# Substitutions in a minibinder against adenylyl-sulfate kinase

The target was adenylyl-sulfate kinase from Pseudomonadota.

Target sequence: MKILVMGLPGSGKTYLSERLQPLLEAAWFNADKVRSMAGDWDFSEEARTRQSLRMKSIADFESSHGRIVICDFVCPTKETRDIFSADVLIWMDTIKEGRFEDTNALFENPKKVDFHVKEWNDHNHNDIAEEIKKNV

Starting binder: GKEDMERFKRLLLKFKADKDAVTEEEKEFMKMMFFELIGTPGGLEEISKSEELSEAFRVLRFYLVGQ

The two are predicted to dock like this:
Amino acid sequence: MKILVMGLPGSGKTYLSERLQPLLEAAWFNADKVRSMAGDWDFSEEARTRQSLRMKSIADFESSHGRIVICDFVCPTKETRDIFSADVLIWMDTIKEGRFEDTNALFENPKKVDFHVKEWNDHNHNDIAEEIKKNV
Amino acid sequence: GKEDMERFKRLLLKFKADKDAVTEEEKEFMKMMFFELIGTPGGLEEISKSEELSEAFRVLRFYLVGQ
Repeated sequence: MKILVMGLPGSGKTYLSERLQPLLEAAWFNADKVRSMAGDWDFSEEARTRQSLRMKSIADFESSHGRIVICDFVCPTKETRDIFSADVLIWMDTIKEGRFEDTNALFENPKKVDFHVKEWNDHNHNDIAEEIKKNV
Repeated sequence: GKEDMERFKRLLLKFKADKDAVTEEEKEFMKMMFFELIGTPGGLEEISKSEELSEAFRVLRFYLVGQ
């Protein structure tokens, strides 16, 4: 099972992912960590595709071995989300604008989401984890 | 290349057995190969066919980017 936690920078993707990971006993990949280790800080359209492919490849590897996988990254467009091909989509919609104007302009609101987080609270990760476990 | 893939496979097994037996140059090569393969469509196919190599790759993944 591949879980995508997506949203604008500063929306709380990492905050949710780090709390969700132990509840699901999941592998967790943070895209900024992956970019850092790859030495790839290009944010062009081509680089976003390349990053989605990296996240897909490592998530598919873990998922094919029967693991739940959490990947958190902006994943701003339908194309980047289609490349990743998540089983569960969590949209962190806690802010309407991030601090990066180009990311704000590029961001396409997902139409079909499994979990839509509009404001953060202390129990979102518990509620989400419980719902996900019903479908595992 | 083929030669790089065979070197990577050998280093994967060595790293899983004892990460301190792998030199810093060898670790940099493994890091380069890791990101090249995950960034290439179908790049992990050969690793995924072997349970032994898959487990060794997972150990490297934990070291580089895992949580």

All structures and binding outcomes described here were computed rather than measured.

## Trial 1: L to F at position 64

Binder L64, in helix 4, only grazed target M37. Our model estimated that replacing it with F did not appreciably change binding. The ring lay more fully against M37, apparently to little benefit, and the starting design remained the parent, the best design so far.

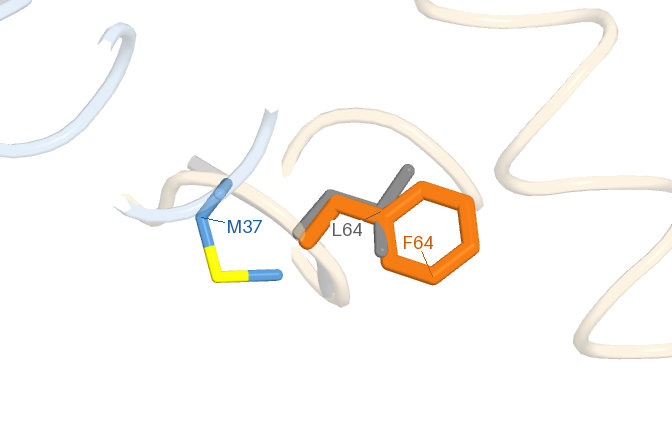
L to F at position 64, with the old side chain in gray, the new one in orange and target M37 in blue. Dashes in these pictures mark polar contacts in a single prediction; the text follows the consensus of the predictions, so the two can differ.

## Trial 2: F to R at position 57 and L to R at position 64

In helix 4, binder F57 rested on target F61, while L64 brushed target M37. The computed verdict on changing both to R was reduced binding. The variant could not be placed reliably. Charge probably suited these nonpolar contacts poorly, although neither substitution was tested alone.

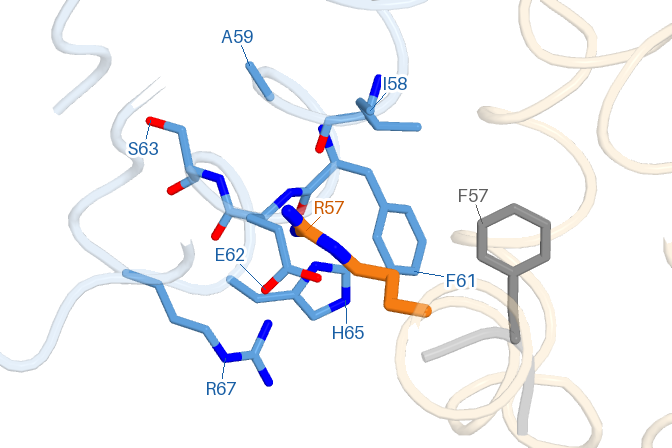
F to R at position 57, overlaid on the parent's pose near target I58, F61 and E62.

## Trial 3: F to A at position 34 and F to Y at position 57

Binder F34, in helix 2, lightly touched target I58, and F57 lay against target F61. The double variant was predicted to bind less strongly than the parent. Its placement was uncertain, and either the lost ring at 34 or the added hydroxyl at 57 could have disturbed packing.

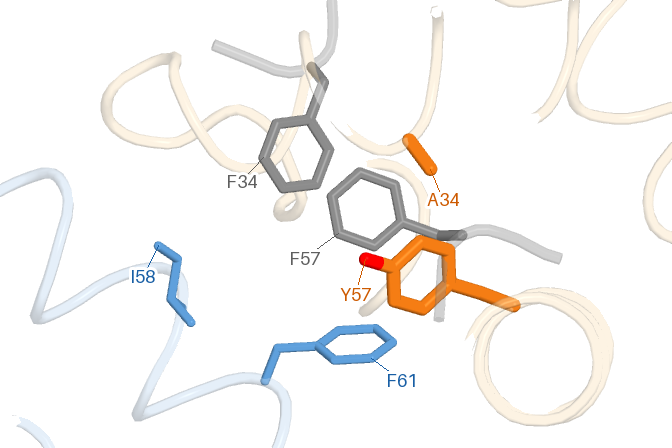
F to A at position 34 and F to Y at position 57, with target I58 and F61.

## Trial 4: F to M at position 35 and R to A at position 58

Binder F35, in helix 2, covered target M37 and A38. R58, in helix 4, formed a salt bridge with target E62 but also lay against the like-charged target R67. The predicted effect of the pair on binding was essentially null, and the parent was kept.

Binder M35 retained both contacts, while A58 only grazed R67. Binder F34 reached target M37, and V65 exchanged its contact with target V34 for a backbone hydrogen bond to target K33. These gains, or relief of repulsion, may have offset the lost salt bridge.

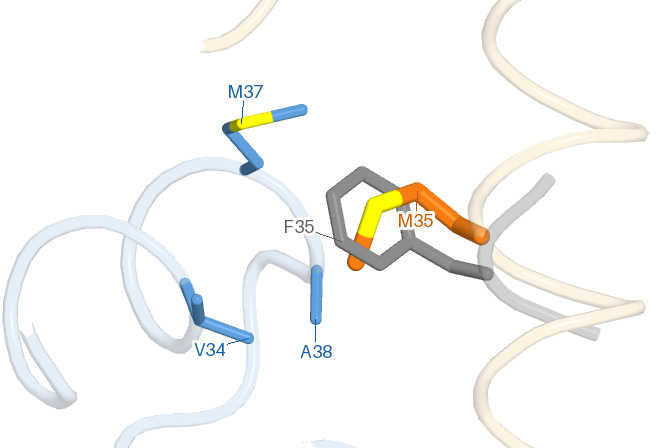
F to M at position 35, with target V34, M37 and A38.

## Trial 5: G to I at position 66 and Q to F at position 67

In the binder's terminal loop, G66 skimmed target W28, while Q67 rested on it and shared a backbone-to-backbone hydrogen bond with it. Our model estimated that the substitutions diminished binding. No dependable complex emerged. Lost glycine flexibility or added bulk may have hindered the tail's fit.

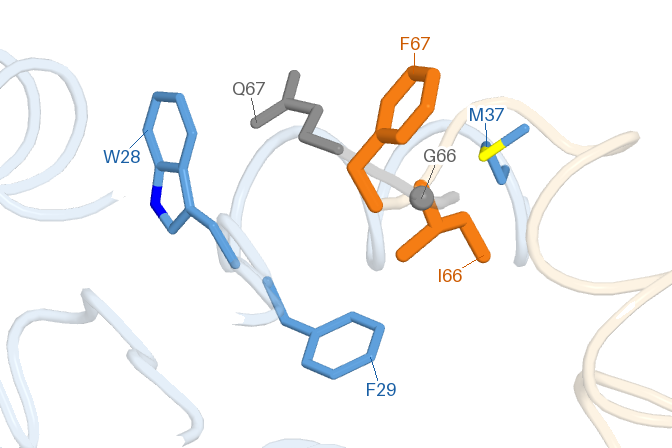
G to I at position 66 and Q to F at position 67, with target W28, F29 and M37.

## Trial 6: K to R at position 2

Binder K2, in helix 1, had no lasting contact with the target. The modelled verdict on R was essentially unchanged binding. R2 found no steady partner either, consistent with a charge-preserving substitution outside the interface, and it was not adopted.

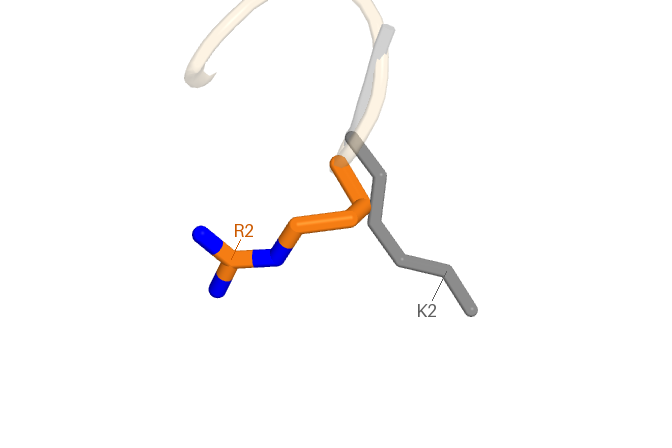
K to R at position 2, with no target residue near enough to draw.

## Trial 7: Q to N at position 67

Binder Q67 met target W28 through packing and a backbone hydrogen bond. With the shorter N, the variant was expected to bind about as strongly as the parent, which was retained. The W28 contacts gave way to hydrogen bonds from the backbones of binder N67 and V65 to target R67 and K33, respectively, perhaps an even exchange.

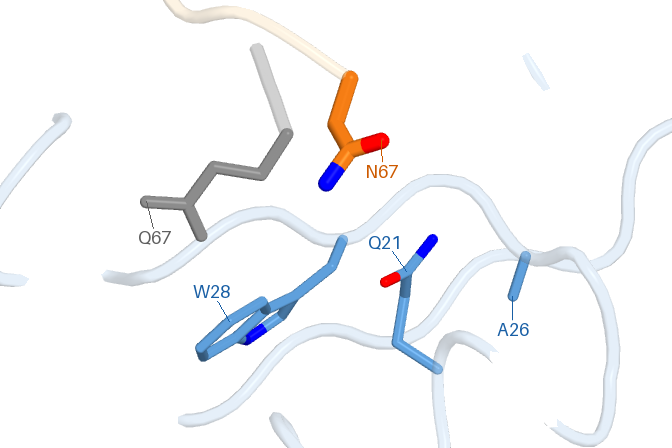
Q to N at position 67, with target Q21, A26 and W28.

## Trial 8: S to E at position 54

Binder S54, in helix 4, sat against target F61 and H65. The computed effect of E on binding was unfavorable. Its contacts could not be established, but a longer, charged side chain may have fitted poorly so close to two rings.

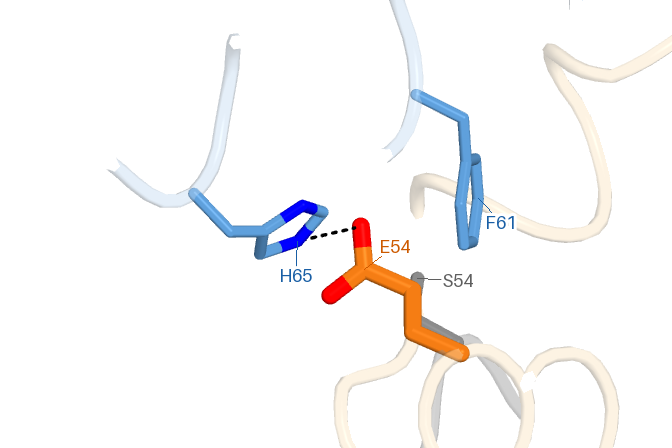
S to E at position 54, with target F61 and H65.

## Trial 9: I to Q at position 38

Binder I38, in helix 2, nestled against target R54 and I58, and its backbone hydrogen-bonded to target S57. Our model estimated that Q diminished binding. The resulting arrangement was uncertain. A polar amide was plausibly a poor replacement for a branched hydrocarbon beside target I58.

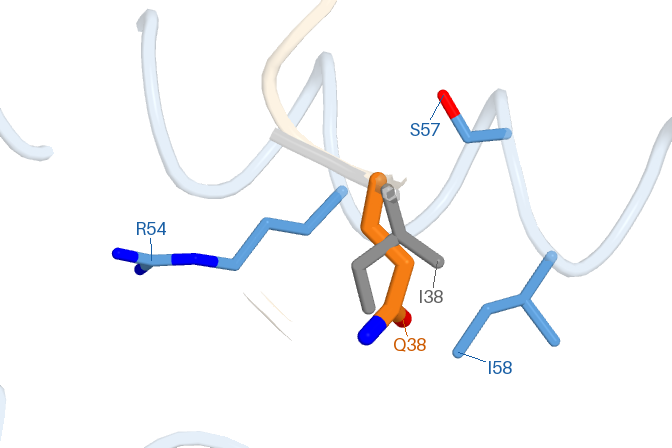
I to Q at position 38, with target R54, S57 and I58.

## Trial 10: I to D at position 38 and Q to L at position 67

Binder I38 engaged target R54, S57 and I58, while Q67 held target W28. The predicted verdict on the pair was reduced binding. No trustworthy pose was obtained. Although D might in principle pair with target R54, it probably sacrificed nonpolar packing, and L67 may also have contributed.

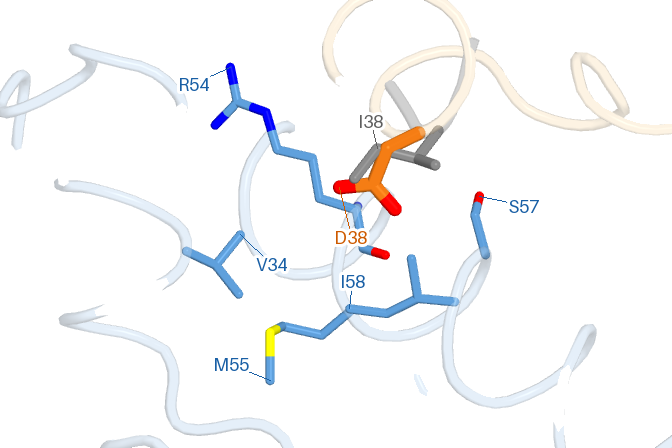
I to D at position 38, overlaid on the parent's pose near target R54, S57 and I58.

## Trial 11: F to T at position 34

Binder F34 made only glancing contact with target I58. The T variant was predicted to bind less strongly than the parent and could not be positioned with confidence. So slight a contact hardly explained the loss; the ring may have helped support the binder's own helices.

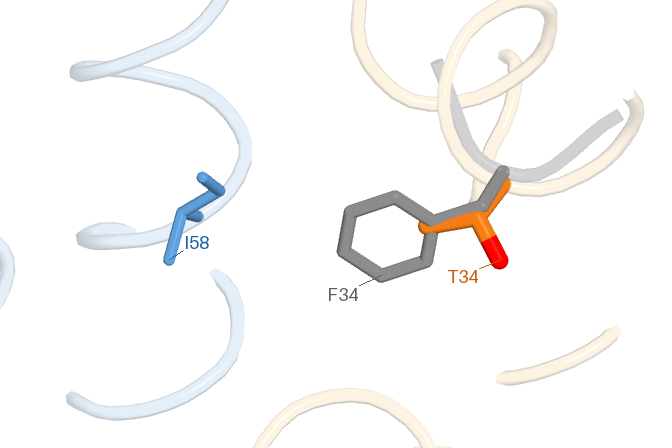
F to T at position 34, with target I58.

## Trial 12: F to A at position 57

Binder F57 set its ring against target F61. The modelled effect of trimming it to A was unfavorable for binding. The new geometry was unresolved, but this single substitution suggested that the ring supplied packing that a methyl group could not.

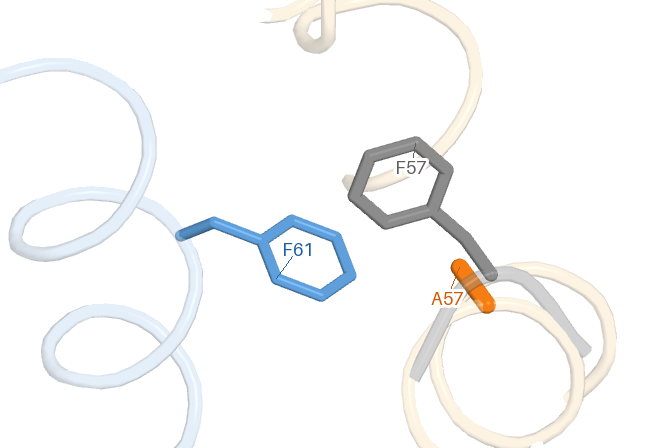
F to A at position 57, with target F61.

## Trial 13: F to G at position 35 and R to V at position 61

Binder F35 covered target M37 and A38. R61, in helix 4, leaned on target F29 and formed a salt bridge with target E62. Our model estimated that the substitutions greatly boosted binding, and the variant became the parent.

Binder V61 kept the F29 contact without the salt bridge, while G35 scarcely reached M37. Binder F34 gained contact with target M37, and binder F62 with target A27 and F29. A compact nonpolar residue may have let helix 4 settle more closely, although this trial alone could not apportion the credit.

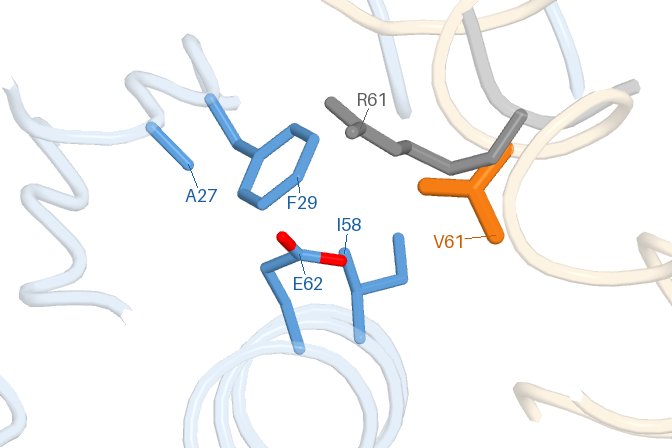
R to V at position 61, with target A27, F29, I58 and E62.

## Trial 14: R to L at position 58

In the new parent, binder R58 touched target F61 and H65 and paired with target E62, close to target R67. The computed verdict on L was sharply reduced binding, with no reliable pose. The salt bridge may have mattered more once binder R61 was gone. Because A had been tolerated in trial 4, alongside another substitution, the shape of L was also a possible cause.

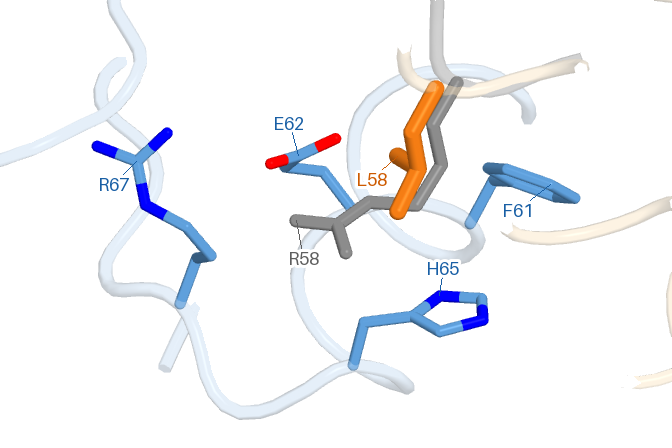
R to L at position 58, with target F61, E62, H65 and R67.

## Trial 15: I to M at position 38

Binder I38 still lay against target R54 and I58, with its backbone bonded to target S57. The M variant was predicted to bind far less strongly than the parent.

M38 kept those contacts and added target V34, while binder G66 lost a backbone hydrogen bond to target K33 and Q67 lost contact with target N30. These changes did not readily explain so large a decline. Together with the Q and D variants, the result suggested a preference for the branched, nonpolar shape of I.

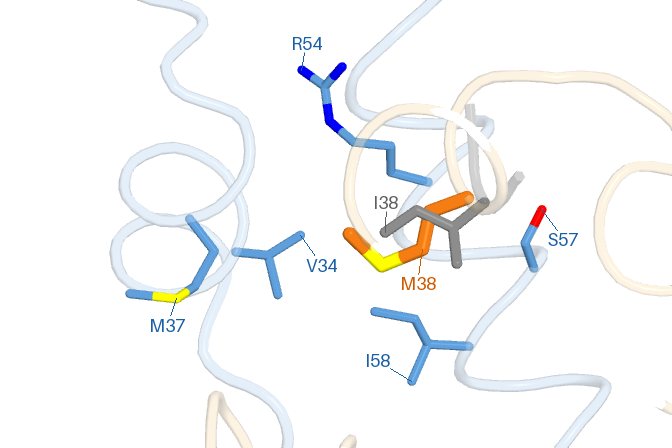
I to M at position 38, with target V34, R54, S57 and I58.

## Trial 16: G to F at position 35

Binder G35 made only marginal contact with target M37. The predicted effect of restoring F was favorable for binding, and this variant became the parent.

The ring again covered target M37 and A38, and binder K31 regained its hydrogen bond to the M37 backbone, although F34 lost contact with M37. Better packing and a steadier helix probably both helped. The design now differed from the start only by V61, which tied the gain in trial 13 to that substitution.

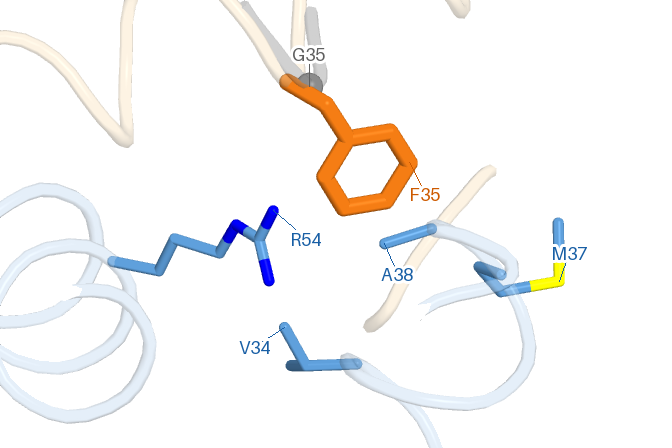
G to F at position 35, with target V34, M37, A38 and R54.

## Trial 17: Q to N at position 67

In this parent, binder Q67 touched target W28 and N30 and shared a backbone hydrogen bond with W28. Our model estimated that N left binding about the same, so Q was kept. N67 preserved the W28 contacts and added hydrogen bonds to target Q21 and the W28 backbone, but lost N30. Such bonds at a chain end may have gained little in competition with water.

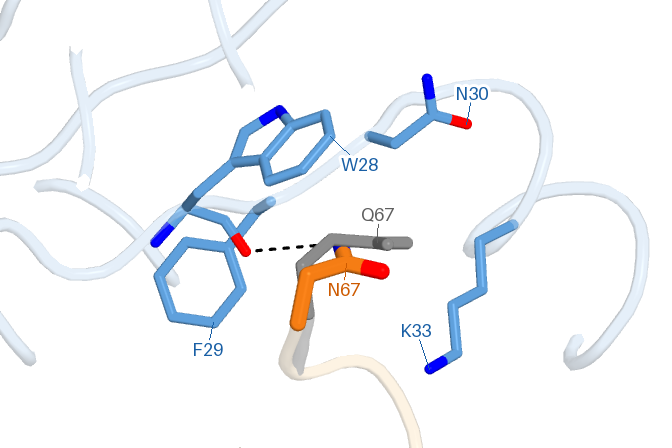
Q to N at position 67, with target W28, F29, N30 and K33.

## Trial 18: F to M at position 35 and Q to N at position 67

Binder F35 rested on target M37 and A38, and Q67 on target W28 and N30. The modelled verdict on replacing both was reduced binding.

N67 behaved as in trial 17. Binder M35 kept both partners and L64 moved against target M37, but K31 lost its hydrogen bond to that residue's backbone. Since N alone had been neutral, M35 was the likelier cause, although its tolerance in trial 4 suggested that the cost depended on the surrounding sequence.

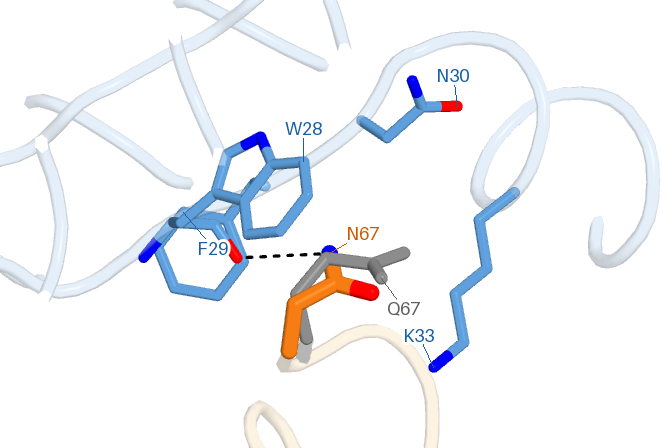
Q to N at position 67 in the double variant, with target W28, F29, N30 and K33.

## Trial 19: V to L at position 61

Binder V61 lay against target F29 alone. The L variant was predicted to bind more strongly than the parent and replaced it.

L61 reached target F29, I58, F61 and E62, suggesting that the longer side chain filled this largely nonpolar site more completely. Binder S54 gained contact with target F61 as binder I47 lost it, and R58 shifted its packing from target H65 to E62 and R67.

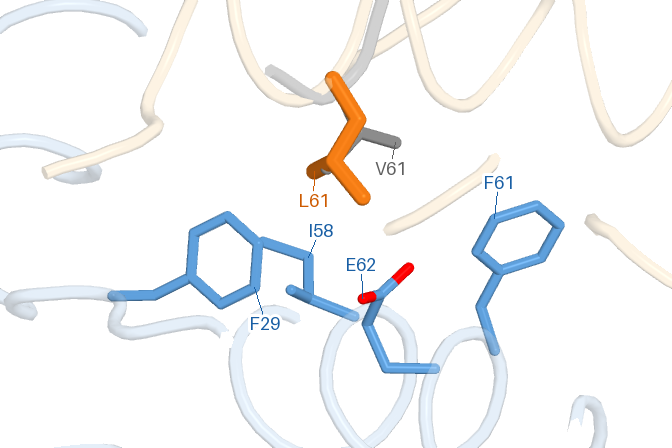
V to L at position 61, with target F29, I58, F61 and E62.

## The final design: R to L at position 61

The best design overall carried one net substitution. It was predicted to bind far more strongly than the starting binder, with a confidently modelled interface.

Final binder: GKEDMERFKRLLLKFKADKDAVTEEEKEFMKMMFFELIGTPGGLEEISKSEELSEAFRVLLFYLVGQ

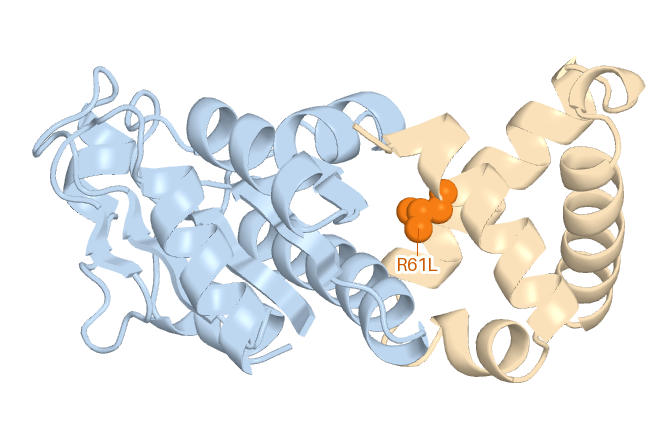
The final complex, with the target in pale blue, the binder in pale orange and the side chain from R to L at position 61 as orange spheres.

The predictions favored a binder that covered the target's nonpolar surface around F29, I58 and F61. At binder position 61, L served better than V, and V better than R despite its salt bridge. They also favored branched I38 against target R54 and I58, aromatic F35 over target M37 and A38, and aromatic F57 against target F61. Around these, the preferred binder residues were a small S54 beside target H65, a positive R58 paired with target E62, and a bulky F34, possibly for internal support.

The computed results argued against polar residues or M at position 38, smaller side chains at 34, 35 or 57, E at 54 and L at 58. Conservative substitutions at positions 2, 64 and 67 were tolerated individually but brought no predicted gain in binding, even where they added contacts.